# Editing an antibody against a YceI family protein

The surface covered by this antibody Fv was a patch of β-strands and neighbouring loops on a YceI family protein from Actinomycetes. It mixed glycines and valines with polar and charged side chains.

Target sequence: MSTLDSVTLPVPTQGVYRIDPERSVVRVSTRAMFGLLPVRGTVRVGGGVLRVVTPTENSSVEAVIRADTFDTANQERDEHVRSADFLNTTAYPEFVFTGDRWSIARGRPVLHGQLTVRGITGPVDVTLKSLSQRGGELTAQATARVDRYAFGITRSRGLAGRHLRIDIEVVAAT

Starting antibody: VH: QVKLVESGGGVVQPGRSLRLSCEASGFNFSIFEMHWVRQAPGKGLEWVAVIRFSGTNKYYADSVKGRFTISRDNSKNTVFMQMDSLRAEDTAVYYCHRMLLLEIIGLGYWGQGTLVTVSS VL: DIQMTQSPSTLSASVGDRVTITCRASQSTYGMLAWYQQKAGKAPKLLIYKADTLQSGVPSRFSGSGSETDFTLTISSLQPDDVATYYCQQTFGFPHTFGQGTKVEIK

The predicted pose of the binder on its target:
Amino acid sequence: MSTLDSVTLPVPTQGVYRIDPERSVVRVSTRAMFGLLPVRGTVRVGGGVLRVVTPTENSSVEAVIRADTFDTANQERDEHVRSADFLNTTAYPEFVFTGDRWSIARGRPVLHGQLTVRGITGPVDVTLKSLSQRGGELTAQATARVDRYAFGITRSRGLAGRHLRIDIEVVAAT
Amino acid sequence: QVKLVESGGGVVQPGRSLRLSCEASGFNFSIFEMHWVRQAPGKGLEWVAVIRFSGTNKYYADSVKGRFTISRDNSKNTVFMQMDSLRAEDTAVYYCHRMLLLEIIGLGYWGQGTLVTVSS
Amino acid sequence: DIQMTQSPSTLSASVGDRVTITCRASQSTYGMLAWYQQKAGKAPKLLIYKADTLQSGVPSRFSGSGSETDFTLTISSLQPDDVATYYCQQTFGFPHTFGQGTKVEIK
Repeated sequence: MSTLDSVTLPVPTQGVYRIDPERSVVRVSTRAMFGLLPVRGTVRVGGGVLRVVTPTENSSVEAVIRADTFDTANQERDEHVRSADFLNTTAYPEFVFTGDRWSIARGRPVLHGQLTVRGITGPVDVTLKSLSQRGGELTAQATARVDRYAFGITRSRGLAGRHLRIDIEVVAAT
Repeated sequence: QVKLVESGGGVVQPGRSLRLSCEASGFNFSIFEMHWVRQAPGKGLEWVAVIRFSGTNKYYADSVKGRFTISRDNSKNTVFMQMDSLRAEDTAVYYCHRMLLLEIIGLGYWGQGTLVTVSS
Repeated sequence: DIQMTQSPSTLSASVGDRVTITCRASQSTYGMLAWYQQKAGKAPKLLIYKADTLQSGVPSRFSGSGSETDFTLTISSLQPDDVATYYCQQTFGFPHTFGQGTKVEIK
């Protein structure tokens, strides 16, 4: 079997890995103006824990994302995103993700989790793209898609599309 | 205010069944692992079971495996434990509690417990 | 399973004494250890989580230390209100095993 024909990610060492907020980033991509204008932003991770156990499929992820750090480098857009019409970050400053169920899809691990946005909890699948480990430190890249309508964010169609692409870079250490 | 209230305890004969309930309020129930812990009279604490975030992953202490079943109904903010084939050794106060590993949310919230007595 | 060995089983001390309770895990808990206080007839109360982090509302005379397999709960100056049984619990792996408890009494 050629290594070029194999998509196999390493199995991380058992332990508790704490997400490093300074070295981790969540990137959000969507389109504005009914698909004509790409919009990109970031949101900061406030913290999280990767609990890696044996057998590995029993592992879990818990993360807090600081919704009030959402940043598209556009002040008017960012103020609207924080407002009660969209994220309402004054009332709901954090998103919470929890995940404890795994499957394999097309050679990649998929974490089936739950995301809470504005007090509404809905399913989100996170596909692991890469994983490396050096000593007590994990580095991972993952992707997800989020349907904002599932969280009651149905306004502002000109500001953002319904479906958001999420690109995740995580550094976590024991 | 976080609150956990257990119910369903009672006196039963060996070999019979009971169903415990733990009703939660004051927090987002669906994101927590929910646990059962028991304490026999005059004895220490013993972890019994957990149901994790998704509701599909469940783990049991060896002493109850095959006899007890944990479940949850997120629409009712309730975790249950079906206890079948009860034995005298299952006599205990049963507590529920919540778990999330994030640094700001600890294990500090327990119910007051419900007593299960198994005697002939 | 991770076994938790707690010592001593019973401890008798005077008001104002420094009290130390130890807990040893059979394998690493990766710092996921909690301490509970239980008074007679009551539910357990969380004192310490993540080995060394004091729960809100717990008096500052309580502290925890340790990092892998060896953990200590310290009461810097024992008070009458501290008469209770204390338990450690590892919270890394299922089952979330408890120590057998330490009963603290006043001389």

All structures and binding outcomes here were predicted by a model, and none was measured. HC and LC mark the antibody's heavy and light chains, with numbering sequential along each.

At the start, CDR-H3 crossed target G48 and E62 to V64, CDR-H2 lay against target T98 and D100, and the light chain covered target Q14 to V16 and R51. Each step edited the current lead, initially the starting antibody.

## The heavy-chain loops across the strands

Step 1 combined HC F53H with HC E103A and was far inferior by the score. In CDR-H2, the histidine still touched target T98 and D100 but lost the phenylalanine's packing on target E62. In CDR-H3, alanine gave up a salt bridge to target R18. Either loss could have mattered.

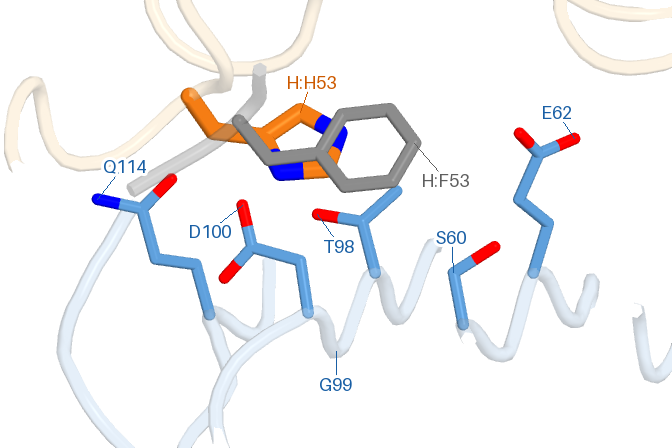
HC F53H near target E62, T98 and D100, with the old side chain gray, the new one orange and target residues blue. Only one of the repeated predictions is pictured each time, with dashes for its possible hydrogen bonds; the discussion ignores those that don't recur across predictions.

HC S30Y and HC L102Y, in step 2, gave an inferior score. The CDR-H1 tyrosine packed on target T121, which serine had only grazed. HC Y102 kept a backbone hydrogen bond to target E62, but its ring rested on target V49, abandoning leucine's fit against target G48 and E62 to V64.

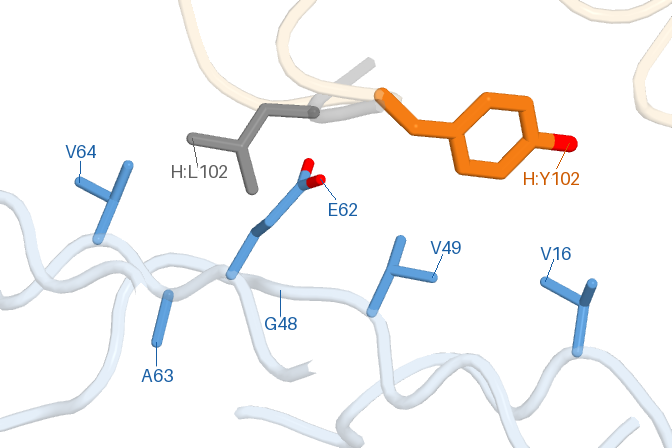
HC L102Y beside target G48, V49 and E62 to V64.

Step 3 made a single edit, HC I104E, which proved superior and became the current lead. Neither side chain at this CDR-H3 position touched the target steadily, so the contacts did not explain the gain.

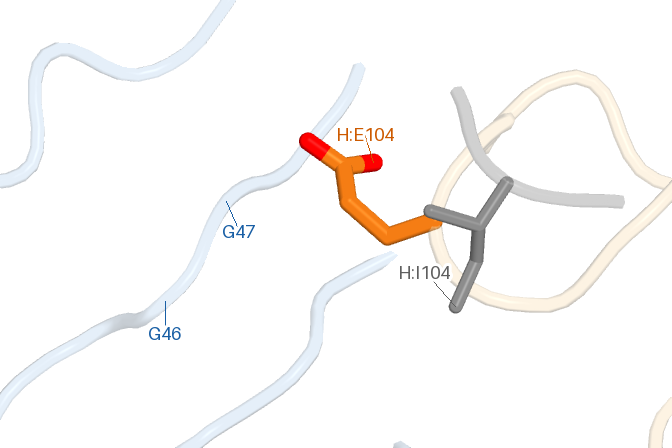
HC I104E with target G46 and G47.

## CDR-L1 and the heavy-chain contacts

In step 4, HC S30Y with LC Y30K scored far below the current lead. HC Y30 packed on target T121 but lacked the hydrogen bond that serine made there in this lead. In CDR-L1, lysine only brushed the target Q14 to V16 stretch that tyrosine had covered, suggesting that a flat ring suited it better than a flexible, charged chain.

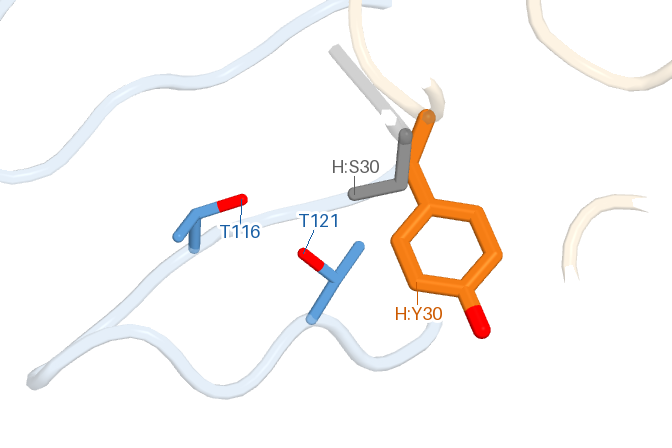
HC S30Y near target T116 and T121.

Step 5, HC R52Q plus HC E103K, was also far inferior. Glutamine kept the hydrogen bond to target S60 and removed a like-charge pairing with target R51, but lost arginine's packing on target D100. HC E103 had no steady contact in this lead, whereas lysine reached target V64 and formed a salt bridge with target E94. These apparent gains were not enough.

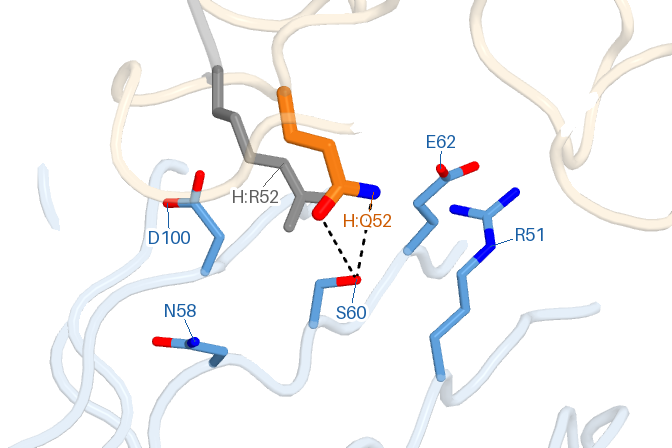
HC R52Q among target R51, S60 and D100.

The score fell steeply in step 6, with HC L101F and LC Y30N. Phenylalanine extended leucine's packing from target R51 to target V16 and V49. The short asparagine, however, left target Q14 to V16, and LC M32 also lost contact with target V16. Weaker light-chain coverage may have outweighed the added packing.

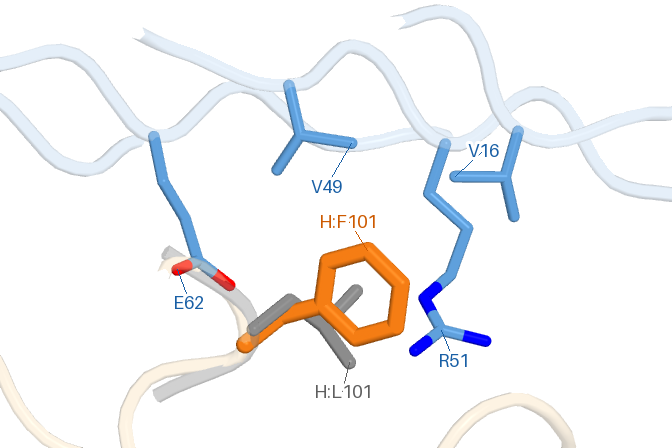
HC L101F facing target V16, V49 and R51.

## CDR-H2 and CDR-H3 around target E62 and D100

Step 7 paired HC Y59W with HC L102R, an inferior combination by the score. Tryptophan replaced a hydrogen bond to target N58 with packing. Arginine kept target E62 and V64 and added V49, but lost target G47, G48 and A63. That shallow surface probably suited a compact, nonpolar leucine better.

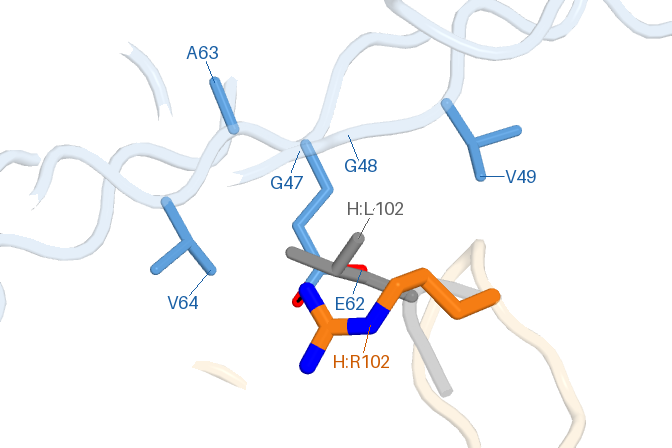
HC L102R over target G47 to V49 and E62 to V64.

HC R52P and HC N57D left step 8 far inferior. The model could not place this variant reliably, so its contacts were unknown. Previously, HC R52 had engaged target S60 and D100, and HC N57 had bonded to the target D100 backbone. Proline may have distorted the loop, or aspartate may have repelled target D100.

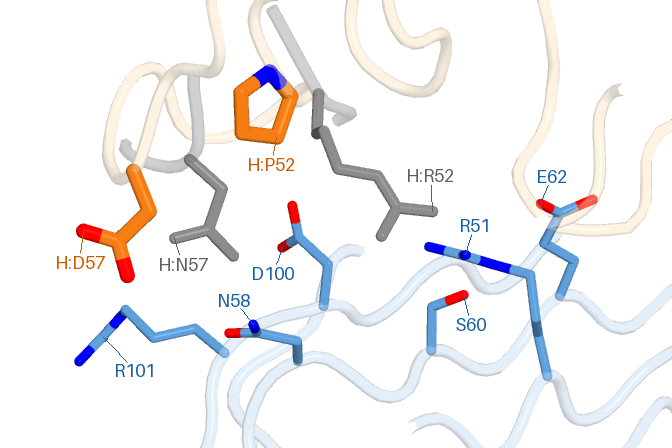
HC R52P and HC N57D, laid onto the earlier design's pose, near target S60 and D100.

Step 9 tried HC F53H with LC Y30Q and scored far lower. This time histidine packed on target E62 and T98 and hydrogen-bonded to E62, but no longer packed on target D100. Glutamine engaged target V16 and T174 while leaving Q14 and G15. At both sites, new polar bonds apparently failed to replace broad aromatic contact.

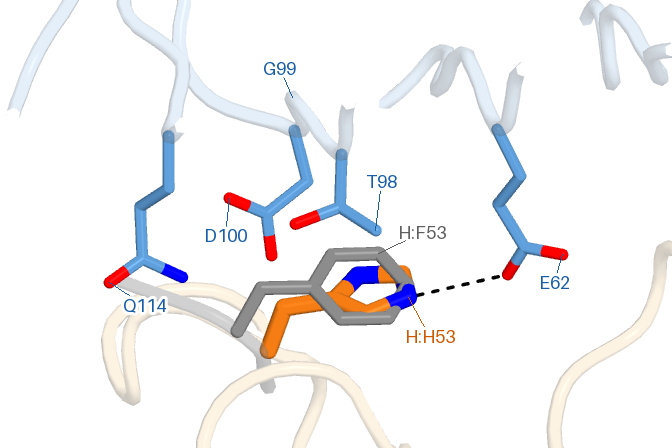
HC F53H beside target E62, T98 and D100.

A far inferior score followed HC S30G and HC L101R in step 10. Glycine removed the hydrogen bond and packing at target T121. Arginine packed on target E62 instead of target R51, whose positive charge may have pushed it away. HC L100 also lost its packing on target E62.

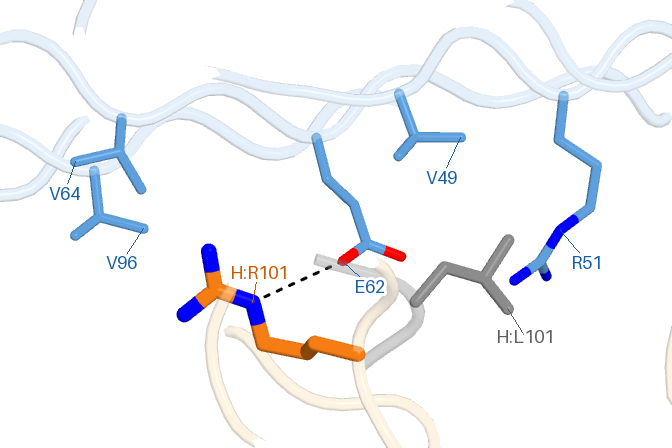
HC L101R near target V49, R51 and E62.

Step 11, with HC L102S and HC I105Y, was inferior. Serine preserved the backbone bond to target E62 but shed all of leucine's packing, likely being too small to cover the strands. The tyrosine, replacing an isoleucine without steady contacts, merely skimmed target E94.

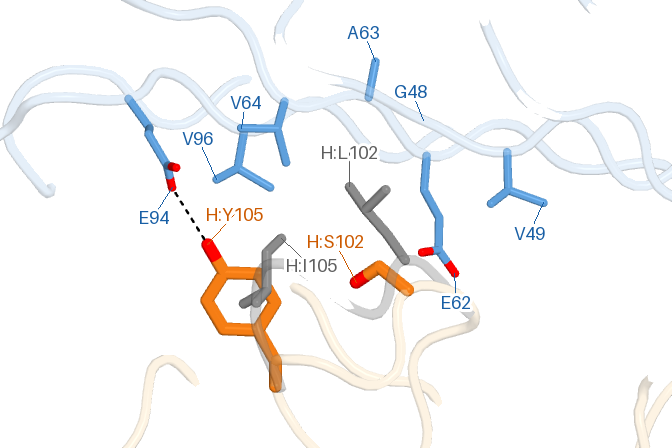
HC L102S and HC I105Y with target G48, E62, V64 and E94.

In step 12, HC G55P and HC L101M were superior by the score, and both entered the current lead. Methionine retained leucine's contact with target R51 and backbone bond to target E62, adding packing on target V49 and E62. Like the glycine before it, proline made no steady contact, but neighbouring HC S54 and HC N57 gained hydrogen bonds to target D100. A stiffer CDR-H2, a more adaptable side chain in CDR-H3, or both may have helped.

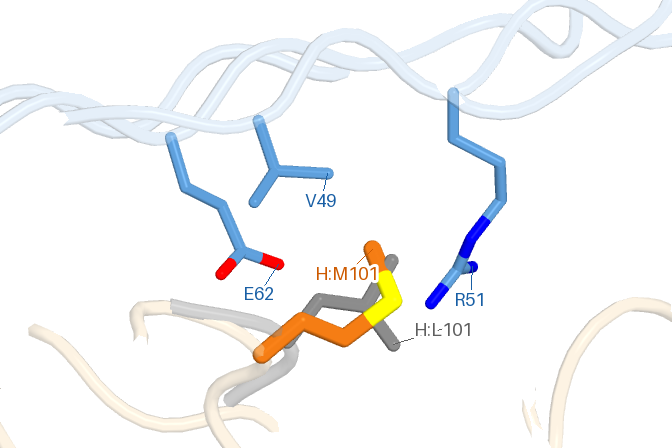
HC L101M against target V49, R51 and E62.

Step 13 introduced HC F53E and HC E104N, and the result was far inferior. Glutamate hydrogen-bonded to target T98 and G99, but lost the ring's packing on target E62 and D100 and put a negative charge beside D100, a plausible penalty. HC N104 only grazed target E94, where its predecessor had no steady contact.

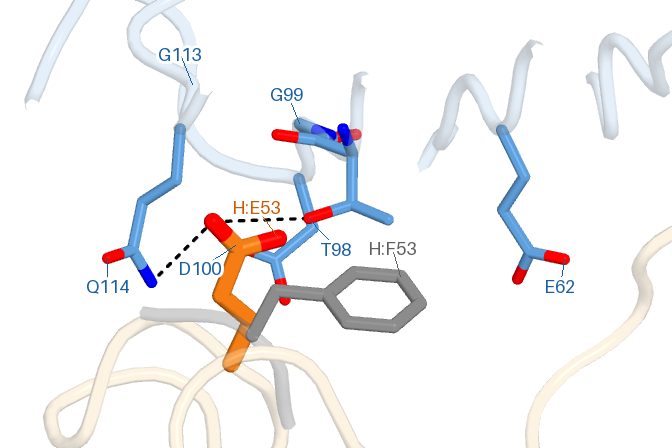
HC F53E near target E62 and T98 to D100.

## The rim and CDR-L3

For step 14, HC S30G with HC E104S, the score was inferior. Glycine lost hydrogen bonds to target Q114 and T121, while HC S104 made only glancing contact with target V64 and E94. HC I105 gained packing on target V64 and V96, evidently too little to compensate.

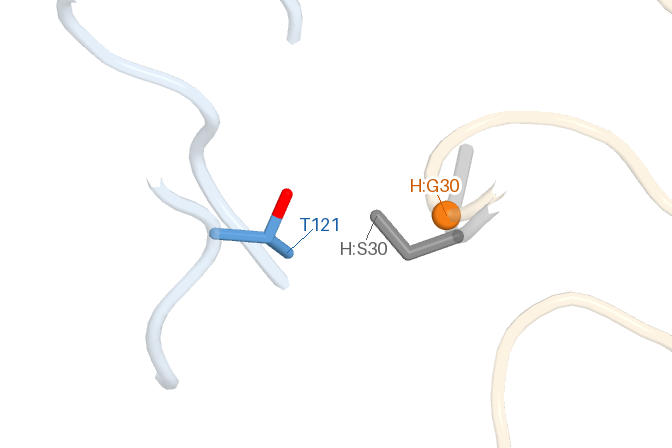
HC S30G beside target T121.

LC T91I, alone in step 15, left the score essentially unchanged and was not kept. Threonine and isoleucine both barely reached target R51, so the extra hydrophobicity probably had little to work on.

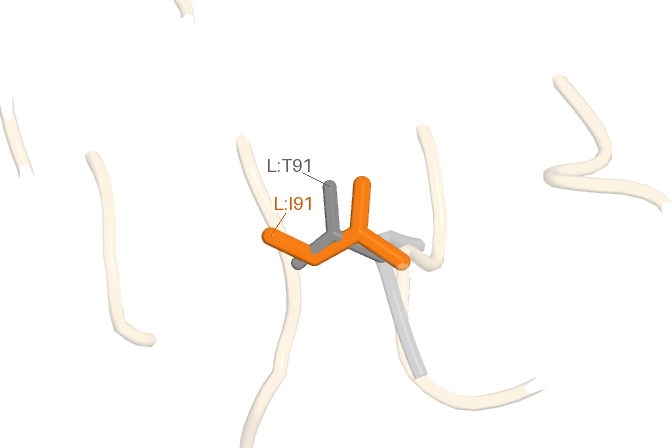
LC T91I, with no target residue close enough to be drawn.

Step 16 brought together HC L100M and LC F94Y, which scored as superior and were carried forward. Methionine packed on target E62 as leucine had. In CDR-L3, tyrosine packed on target R51, which phenylalanine had only brushed; aromatic rings often sit well against arginine. Elsewhere, HC R52 gained a salt bridge to target D100, although HC S30 lost its bond to target T121. Neither edit could be credited alone.

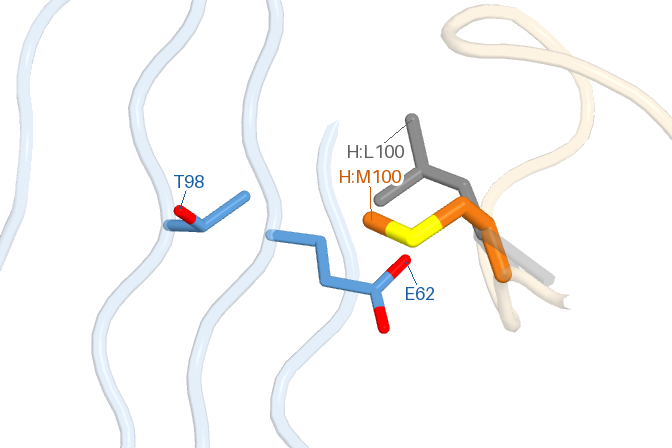
HC L100M near target E62 and T98.

## The whole interface

The best design came from step 16 and carried HC G55P, HC L100M, HC L101M, HC I104E and LC F94Y. Its predicted binding was far superior to that of the start, with a confidently modelled interface.

Final antibody: VH: QVKLVESGGGVVQPGRSLRLSCEASGFNFSIFEMHWVRQAPGKGLEWVAVIRFSPTNKYYADSVKGRFTISRDNSKNTVFMQMDSLRAEDTAVYYCHRMMMLEEIGLGYWGQGTLVTVSS VL: DIQMTQSPSTLSASVGDRVTITCRASQSTYGMLAWYQQKAGKAPKLLIYKADTLQSGVPSRFSGSGSETDFTLTISSLQPDDVATYYCQQTFGYPHTFGQGTKVEIK

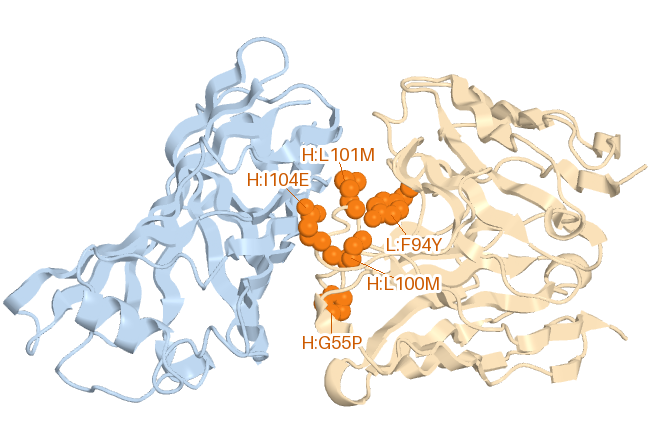
The final complex, with the target pale blue, the binder pale orange and side chains that differ from the start as orange spheres.

## What the target wants from a binder

Most edits came in pairs, so preferences at single positions remain inferences. Over the strands, the predictions favored medium-sized nonpolar side chains in CDR-H3: HC M100 on target E62, HC M101 on target V49 and R51, and HC L102 across target G47, G48 and A63. The backbones of HC M101 and HC L102 both bonded to target E62.

Around target D100, they favored aromatic HC F53, positive HC R52 and hydrogen bonding from HC S54 and HC N57, with proline at HC position 55. In the light chain, they favored rings: LC Y30 on target Q14 to V16, LC Y94 on target R51, and the untested LC F92 spanning both. At the rim, they favored keeping small, polar HC S30 and adopting HC E104, the only improvement isolated by a single edit.

The predictions argued against replacing HC R52, putting polar or charged side chains in place of HC F53 or LC Y30, and putting arginine at HC position 101 near target R51. Tyrosine, arginine and serine at HC position 102 all appeared in inferior designs. On this surface, a new hydrogen bond or salt bridge was seldom predicted to repay lost packing.